Nanobody variants against a bacterial histidine kinase

The starting design was a 116-residue nanobody that sat across several strands and neighboring loops of a bacterial histidine kinase. All complexes were modeled, and the binding outcomes were predicted from them rather than measured.

Target sequence: MSELRELARGIHPAILTEEGLGAAVESAAGRSAVPVQVHIDLNGRMPEPVEATAYFVVTESLANVAKYAHASSVRVEVARRDGTLHVEVSDDGQGGADIGRGSGLRGLEDRVAAVGGRLRIESPMGNGTRVVAEIPSDA

Starting nanobody: QVQLVESGGGLVRTGGSLRLSCAASGSIDGGFFMKWYRQAPGLQREWIATIRSNGEPFYASSVEGRFTGSRENEETVYLYLNNLEPEDTAVYYCEVKLMSTWDSYWGQGTQVTVSS

Co-folded model of the target and the binder:
């Protein structure tokens, strides 16, 4: 239940559980004030911690875009490849994001690491922000 | 692949103006944004402007108020350089960043020289 609170911003936990990660990501993207291009390439379901973590990466990244990026467009990709779930959120905003700050990025990195994944963030000034999580997707 | 051609550089007096252009060729899915950099002799390449995928520009503080970026169409952006000073002398580069792949493509650069 604490996970639900961590996902609380615009989160629909039932849609994730009942309809899967792809539907949940599309729903979150549809709520974004900044236009989002969504690419979903998933086959079947994954363990709940994997799906929840991926959803958390997307929702936290979209929240950061809304608050800080001054972006005109966002791209979200969620794809499962070779036992790895690739989650990527990128924007055309100002860049300059820092992982260790109060933007939620520290919590994001910790959450991804807890499921054995790795998080990378690229945000040079003027270059937009790219958040990439790679998460082992099976038991 | 995306190819870029910059043009519009040249020699201009202090206080003068130039218009640089960057033309991209190739198929681009999912949007892209274009950036302008410059590199003066002996210095690192400096980001100076970004034109977002919707055409809105934003600038480095060093050029804000004097330079204006715009998008003409999907494939071409401009950078208007006004009130040029000798310290603006540099090779100016265009970069295209694809949002679908996060790949970057660079042009060859165009020389701007500002004489006193």
């Amino acid at each position: 239940m604490s996970e639900l609170r961590e996902l609380a911003r615009g989160i629909h936990p039932a849609i994730l559980t009942e309809e899967g990660l792809g539907a949940a990501v599309e729903s979150a993207a549809g709520r974004s004030a900044v236009p989002v291009q969504v690419h979903i390439d998933l086959n079947g379901r994954m363990p709940e911690p994997v799906e929840a973590t991926a959803y958390f990466v997307v929702t936290e990244s979209l929240a950061n875009v809304a608050k800080y990026a001054h972006a005109s467009s966002v791209r979200v990709e969620v794809a499962r490849r070779d036992g790895t779930l690739h989650v990527e959120v990128s924007d055309d905003g100002q860049g300059g994001a820092d992982i260790g700050r109060g933007s939620g990025l520290r919590g994001l990195e910790d959450r991804v690491a807890a499921v054995g994944g790795r998080l990378r963030i690229e945000s040079p000034m003027g270059n937009g922000t790219r958040v990439v999580a790679e998460i082992p997707s099976d038991a | 692949q995306v190819q870029l051609v910059e043009s519009g550089g040249g020699l201009v007096r202090t206080g003068g103006s130039l218009r640089l252009s960057c033309a991209a060729s190739g198929s681009i899915d999912g949007g892209f944004f274009m950036k302008w950099y410059r590199q003066a002799p002996g210095l690192q390449r400096e980001w100076i402007a970004t034109i977002r995928s919707n055409g809105e520009p934003f600038y480095a503080s060093s050029v804000e108020g004097r330079f204006t970026g715009s998008r003409e169409n999907e494939e071409t952006v401009y950078l208007y350089l006004n009130n040029l000073e000798p310290e603006d002398t540099a090779v100016y580069y265009c970069e295209v960043k694809l949002m679908s792949t996060w790949d970057s493509y660079w042009g060859q650069g165009t020389q701007v020289t500002v004489s006193s």

Numbering is sequential along each chain and follows no antibody scheme. The binder's CDR3 laid Met99, Ser100 and Trp102 on the strands, while CDR2 and framework Trp47 met the loops bearing target Ser72, Asp92 and Gly126. From CDR1, Phe33 and Lys35 reached target Asn127. Each variant was made from the best design so far, called the baseline, and compared with it.

Thr50→Tyr in CDR2 gave a large predicted loss. Threonine had hydrogen-bonded to the backbone of target Gly126, and with tyrosine the nanobody could not be placed reliably. The ring was probably too large for such a close approach to the loop.

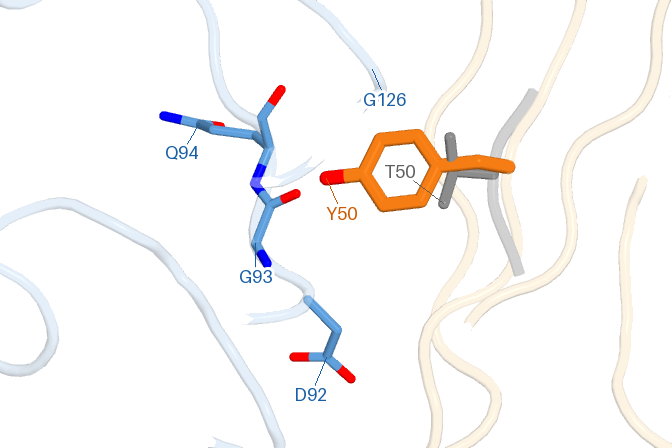
Thr50→Tyr near target Asp92, Gly93, Gln94 and Gly126, with the old side chain gray, the new one orange and target residues blue. Dashes in these pictures mark polar contacts in a single prediction; the text follows the consensus of the predictions, so the two can differ.

Gly30→Pro in CDR1 was predicted to improve binding and became the baseline. Glycine had only grazed target Gln37, and proline made no lasting contact, so the contacts did not explain the gain.

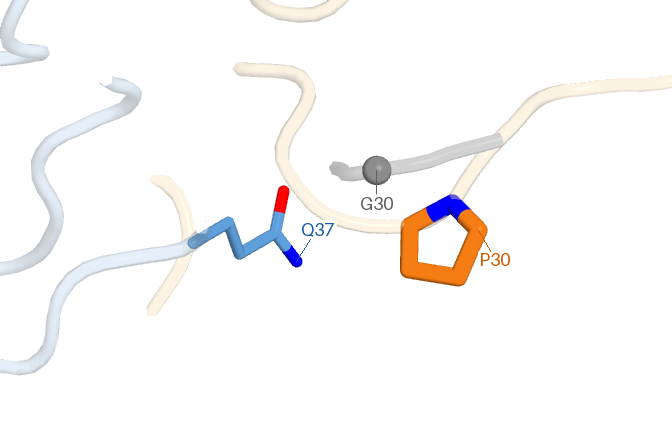
Gly30→Pro, shown with target Gln37.

With Phe33→Ile in CDR1 and Ser100→Ala in CDR3, predicted affinity fell sharply. No dependable binding arrangement emerged. Phe33 had rested against target Asp92 and Asn127, while Ser100 had bonded to target Arg75 through its backbone. Alanine could in principle keep that bond, making the lost ring the likelier cause, but neither substitution was tested alone.

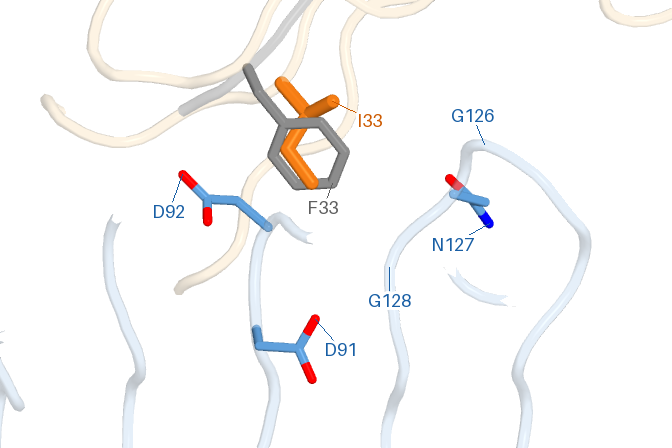
Phe33→Ile among target Asp91, Asp92, Gly126 and Asn127.

Pro30→Gly and Gly31→Phe in CDR1, together with Ser53→Tyr in CDR2, came out ahead in the prediction, and all three were carried forward. Where Gly31 had made no stable contact, phenylalanine lay against target Gln37, Ser73 and Arg75. Tyr53 gave up serine's side-chain hydrogen bonds, but bonded to target Ser72 and Asp92 through its backbone and leaned on Ser73. The rings plausibly covered more of the strand surface, though the credit could not be divided.

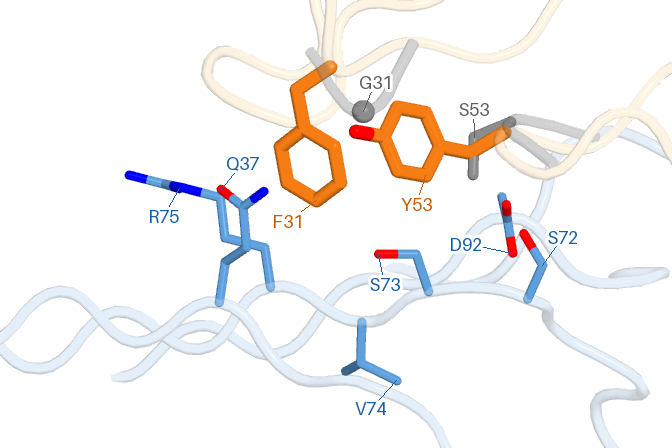
Ser53→Tyr and Gly31→Phe with target Gln37, Ser72, Ser73, Arg75 and Asp92.

Phe58→Tyr in CDR2 was predicted to impair binding. The ring stayed against target Gly93, Gln94 and Gly126, and the new hydroxyl bonded to the Gly93 backbone. Elsewhere, binder Phe31 traded target Arg75 for Pro35, Val36 and Val74, and binder Met99 lost target Asp92. The added bond may not have repaid these shifts or the cost of stripping water from the hydroxyl.

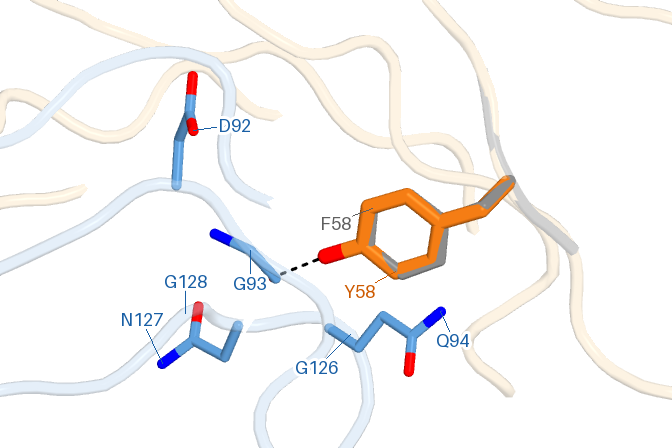
Phe58→Tyr beside target Gly93, Gln94 and Gly126.

Arg52→Ile in CDR2 came out far behind in the prediction. Arginine had stretched along target His70, Ala71, Ser72 and Asp92, hydrogen-bonding to the His70 backbone. The variant had no trustworthy placement, perhaps because short, branched isoleucine offered neither that reach nor a positive charge near the aspartate.

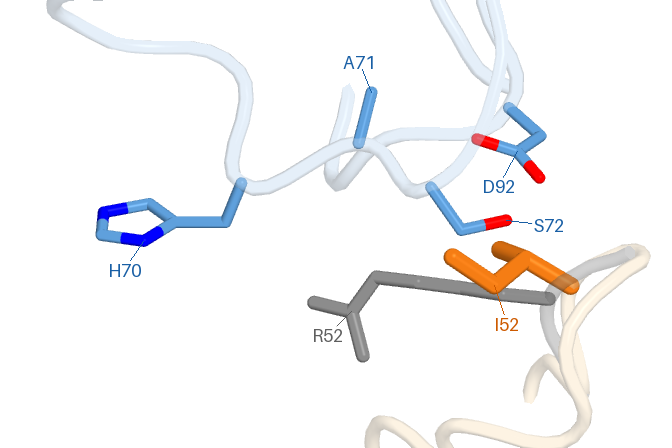
Arg52→Ile, laid onto the earlier design's pose, with target His70, Ala71, Ser72 and Asp92.

Arg52→Asn brought a large predicted loss. Of arginine's partners, asparagine kept only target Asp92. Binder Phe58 exchanged target Gly126 for His70, and binder Phe31 lost target Arg75. Polarity alone apparently could not replace arginine's length and charge.

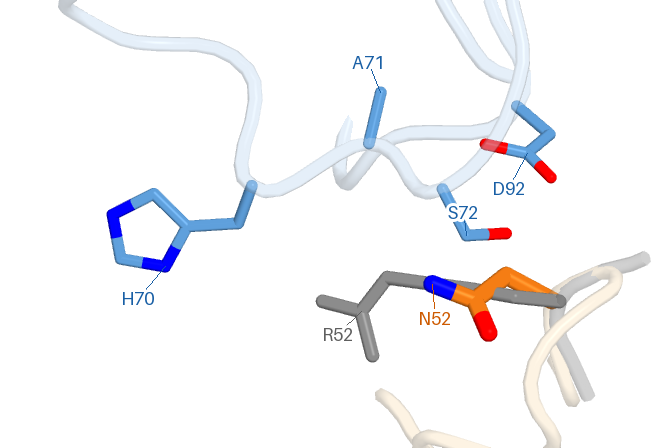
Arg52→Asn beside target His70, Ala71, Ser72 and Asp92.

Combining Asn54→Met and Phe58→Met in CDR2 with Lys97→Asn in CDR3 made predicted affinity fall steeply. In the baseline, Asn54 had touched target Ser72 and bonded to it through its own backbone, Phe58 had covered target Gly93, Gln94 and Gly126, and Lys97 had brushed target Asn127. The variant's position was uncertain. Losing a flat ring over the glycines may have mattered, but its effect was not isolated.

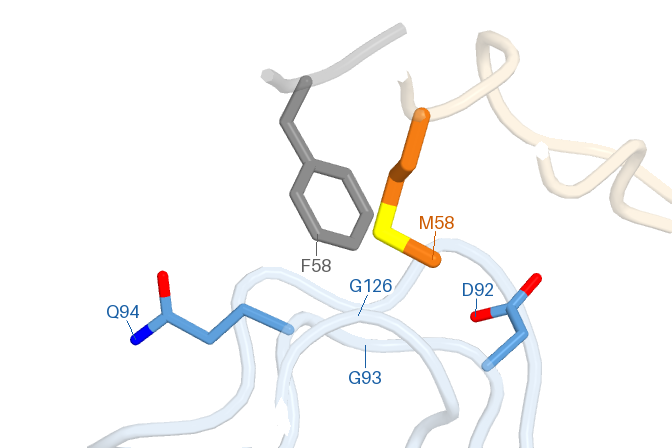
Phe58→Met with target Asp92, Gly93, Gln94 and Gly126.

Lys35→His in CDR1 with Ser100→Arg in CDR3 was predicted to impair binding severely. Lysine had hydrogen-bonded to target Asn127, and the serine backbone to target Arg75. No convincing complex was obtained, so it was unclear whether the rigid histidine fitted poorly or the new arginine was repelled by Arg75.

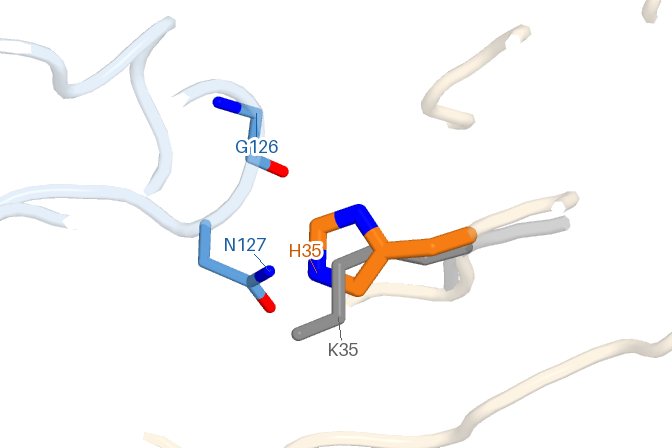
Lys35→His near target Gly126 and Asn127.

Phe31→Ser in CDR1, with Asn54→Gly and Phe58→Leu in CDR2, produced a heavy predicted loss. The variant found no settled position. It lacked both the ring on target Gln37, Ser73 and Arg75 and the ring over the target's glycines, and Gly54 may have loosened the binder loop beside target Ser72. Any of these could have contributed.

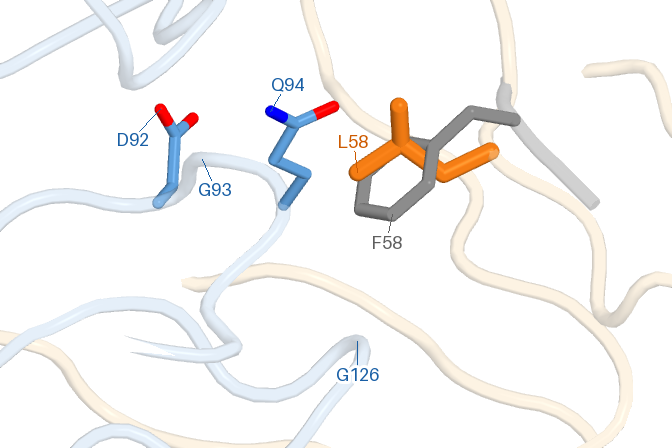
Phe58→Leu with target Asp92, Gly93, Gln94 and Gly126.

With Lys35→Gly in CDR1 and Met99→Leu in CDR3, predicted affinity rose, and the pair entered the baseline. Glycine gave up lysine's hydrogen bond to target Asn127. Leucine kept target Ser73, Val74 and Asp91, left Asp92, and added Arg75 and Ser90, bonding to the latter through its backbone. Binder Phe31 lost target Arg75 but gained Pro35, Val36 and a backbone hydrogen bond to Gln37. Leucine may have fitted the strands more snugly, or removing lysine may have let the binder settle.

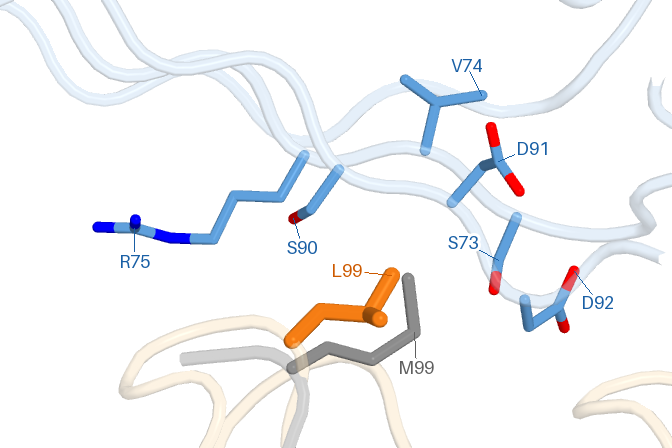
Met99→Leu among target Ser73, Val74, Arg75, Ser90, Asp91 and Asp92.

Arg52→Asn and Phe58→Tyr in CDR2, plus Ser100→Arg in CDR3, came out behind in the prediction. Asn52 hydrogen-bonded to target Ser72 instead of His70 and lost Ala71, while Tyr58 took up a bond to the His70 backbone and left target Gly126. Arg100 kept serine's contacts with target Arg75, so arginine could be accommodated there. Binder Phe31 lost its bond to target Gln37. The tyrosine's new bond might explain why the loss was milder than with Arg52→Asn alone, although the baseline also differed.

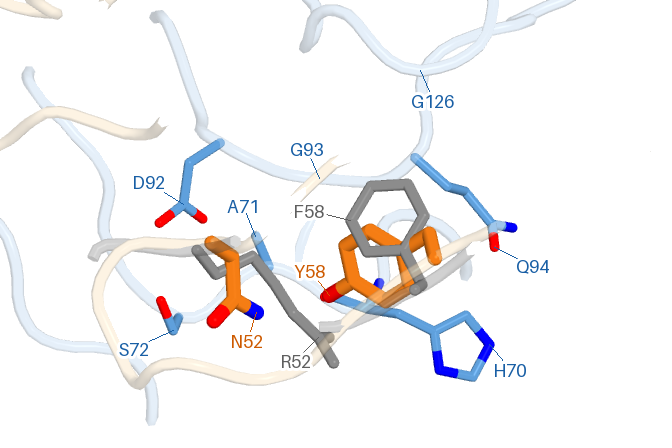
Phe58→Tyr and Arg52→Asn with target His70, Ser72, Asp92, Gly93 and Gly126.

Phe31→Ile in CDR1 was predicted to impair binding greatly. Phenylalanine had spanned target Pro35, Val36, Gln37, Ser73 and Val74, whereas isoleucine held no consistent contact. Binder Phe32 moved onto target Ser73, Val74 and Ser90, and binder Arg52, Lys97 and Leu99 lost contact with target Ala71, Asn127 and Ser73, respectively. Hydrophobic character without the broad ring seemed insufficient.

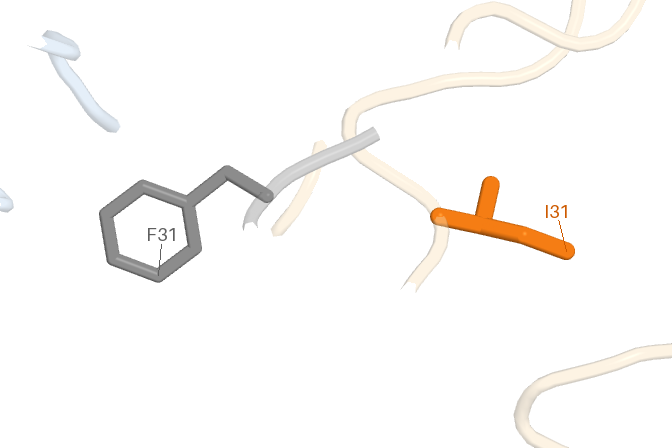
Phe31→Ile, with the old binder laid onto the new pose and no target residue close enough to draw.

Phe33→His in CDR1 and Tyr53→Trp in CDR2 together gave a large predicted loss. Phe33 had lain against target Asp92 and Asn127, and Tyr53 against target Ser73, but the variant could not be positioned with confidence. Both replacements were aromatic, so histidine's polarity, tryptophan's bulk or both may have been responsible.

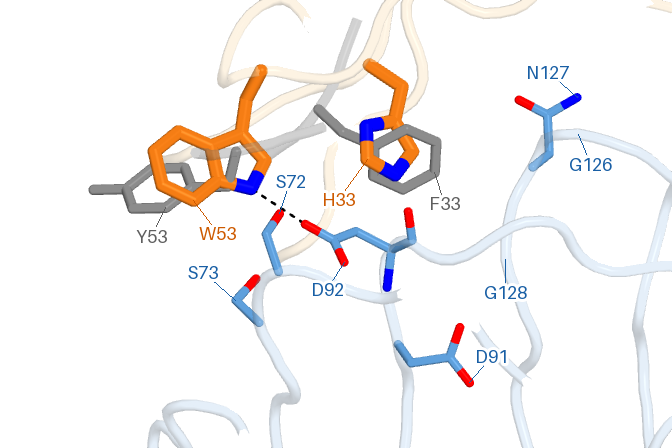
Tyr53→Trp and Phe33→His with target Ser72, Ser73, Asp92 and Asn127.

After Phe31→Gly in CDR1, predicted affinity fell far below the baseline. The ring's broad contact and the backbone hydrogen bond gave way to a faint touch on target Gln37, and binder Leu99 lost target Val74. This single substitution supported the view that Phe31 anchored that edge of the interface.

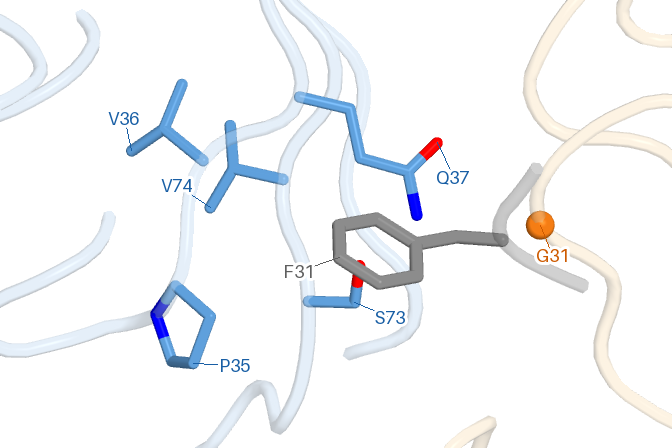
Phe31→Gly with target Pro35, Val36, Gln37, Ser73 and Val74.

The best design overall carried Gly31→Phe, Lys35→Gly, Ser53→Tyr and Met99→Leu. It came out far ahead of the start in the prediction, with a confidently modeled interface.

Final nanobody: QVQLVESGGGLVRTGGSLRLSCAASGSIDGFFFMGWYRQAPGLQREWIATIRYNGEPFYASSVEGRFTGSRENEETVYLYLNNLEPEDTAVYYCEVKLLSTWDSYWGQGTQVTVSS

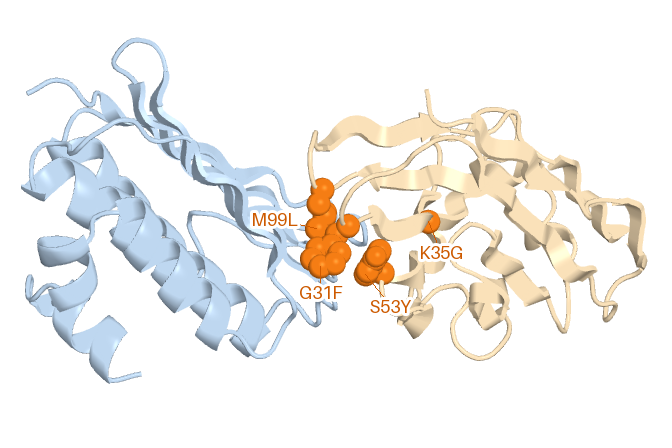
The whole final complex, with the target pale blue, the binder pale orange and side chains that differ from the start as orange spheres.

Against this target, the predictions favored a binder with a broad ring at position 31, over target Pro35 to Gln37, and a long, positive arginine at 52, reaching the target's His70 backbone. At 58 they preferred phenylalanine over the glycine-bearing loops, and at 50 the small hydrogen-bonding threonine to tyrosine. Phe33, Gly35, Tyr53 and Leu99 were favored too, though only on evidence from combined substitutions. Binder Trp47 and Trp102, never varied, covered target Met125 and Gly126 and the stretch from Gly128 to Arg130, respectively, while binder Tyr37, Glu95 and Lys97 hydrogen-bonded to target Asn127. The predictions argued against removing the ring at 31, shortening 52, placing a bulky ring at 50, or adding a hydroxyl at 58, even where it formed a new hydrogen bond.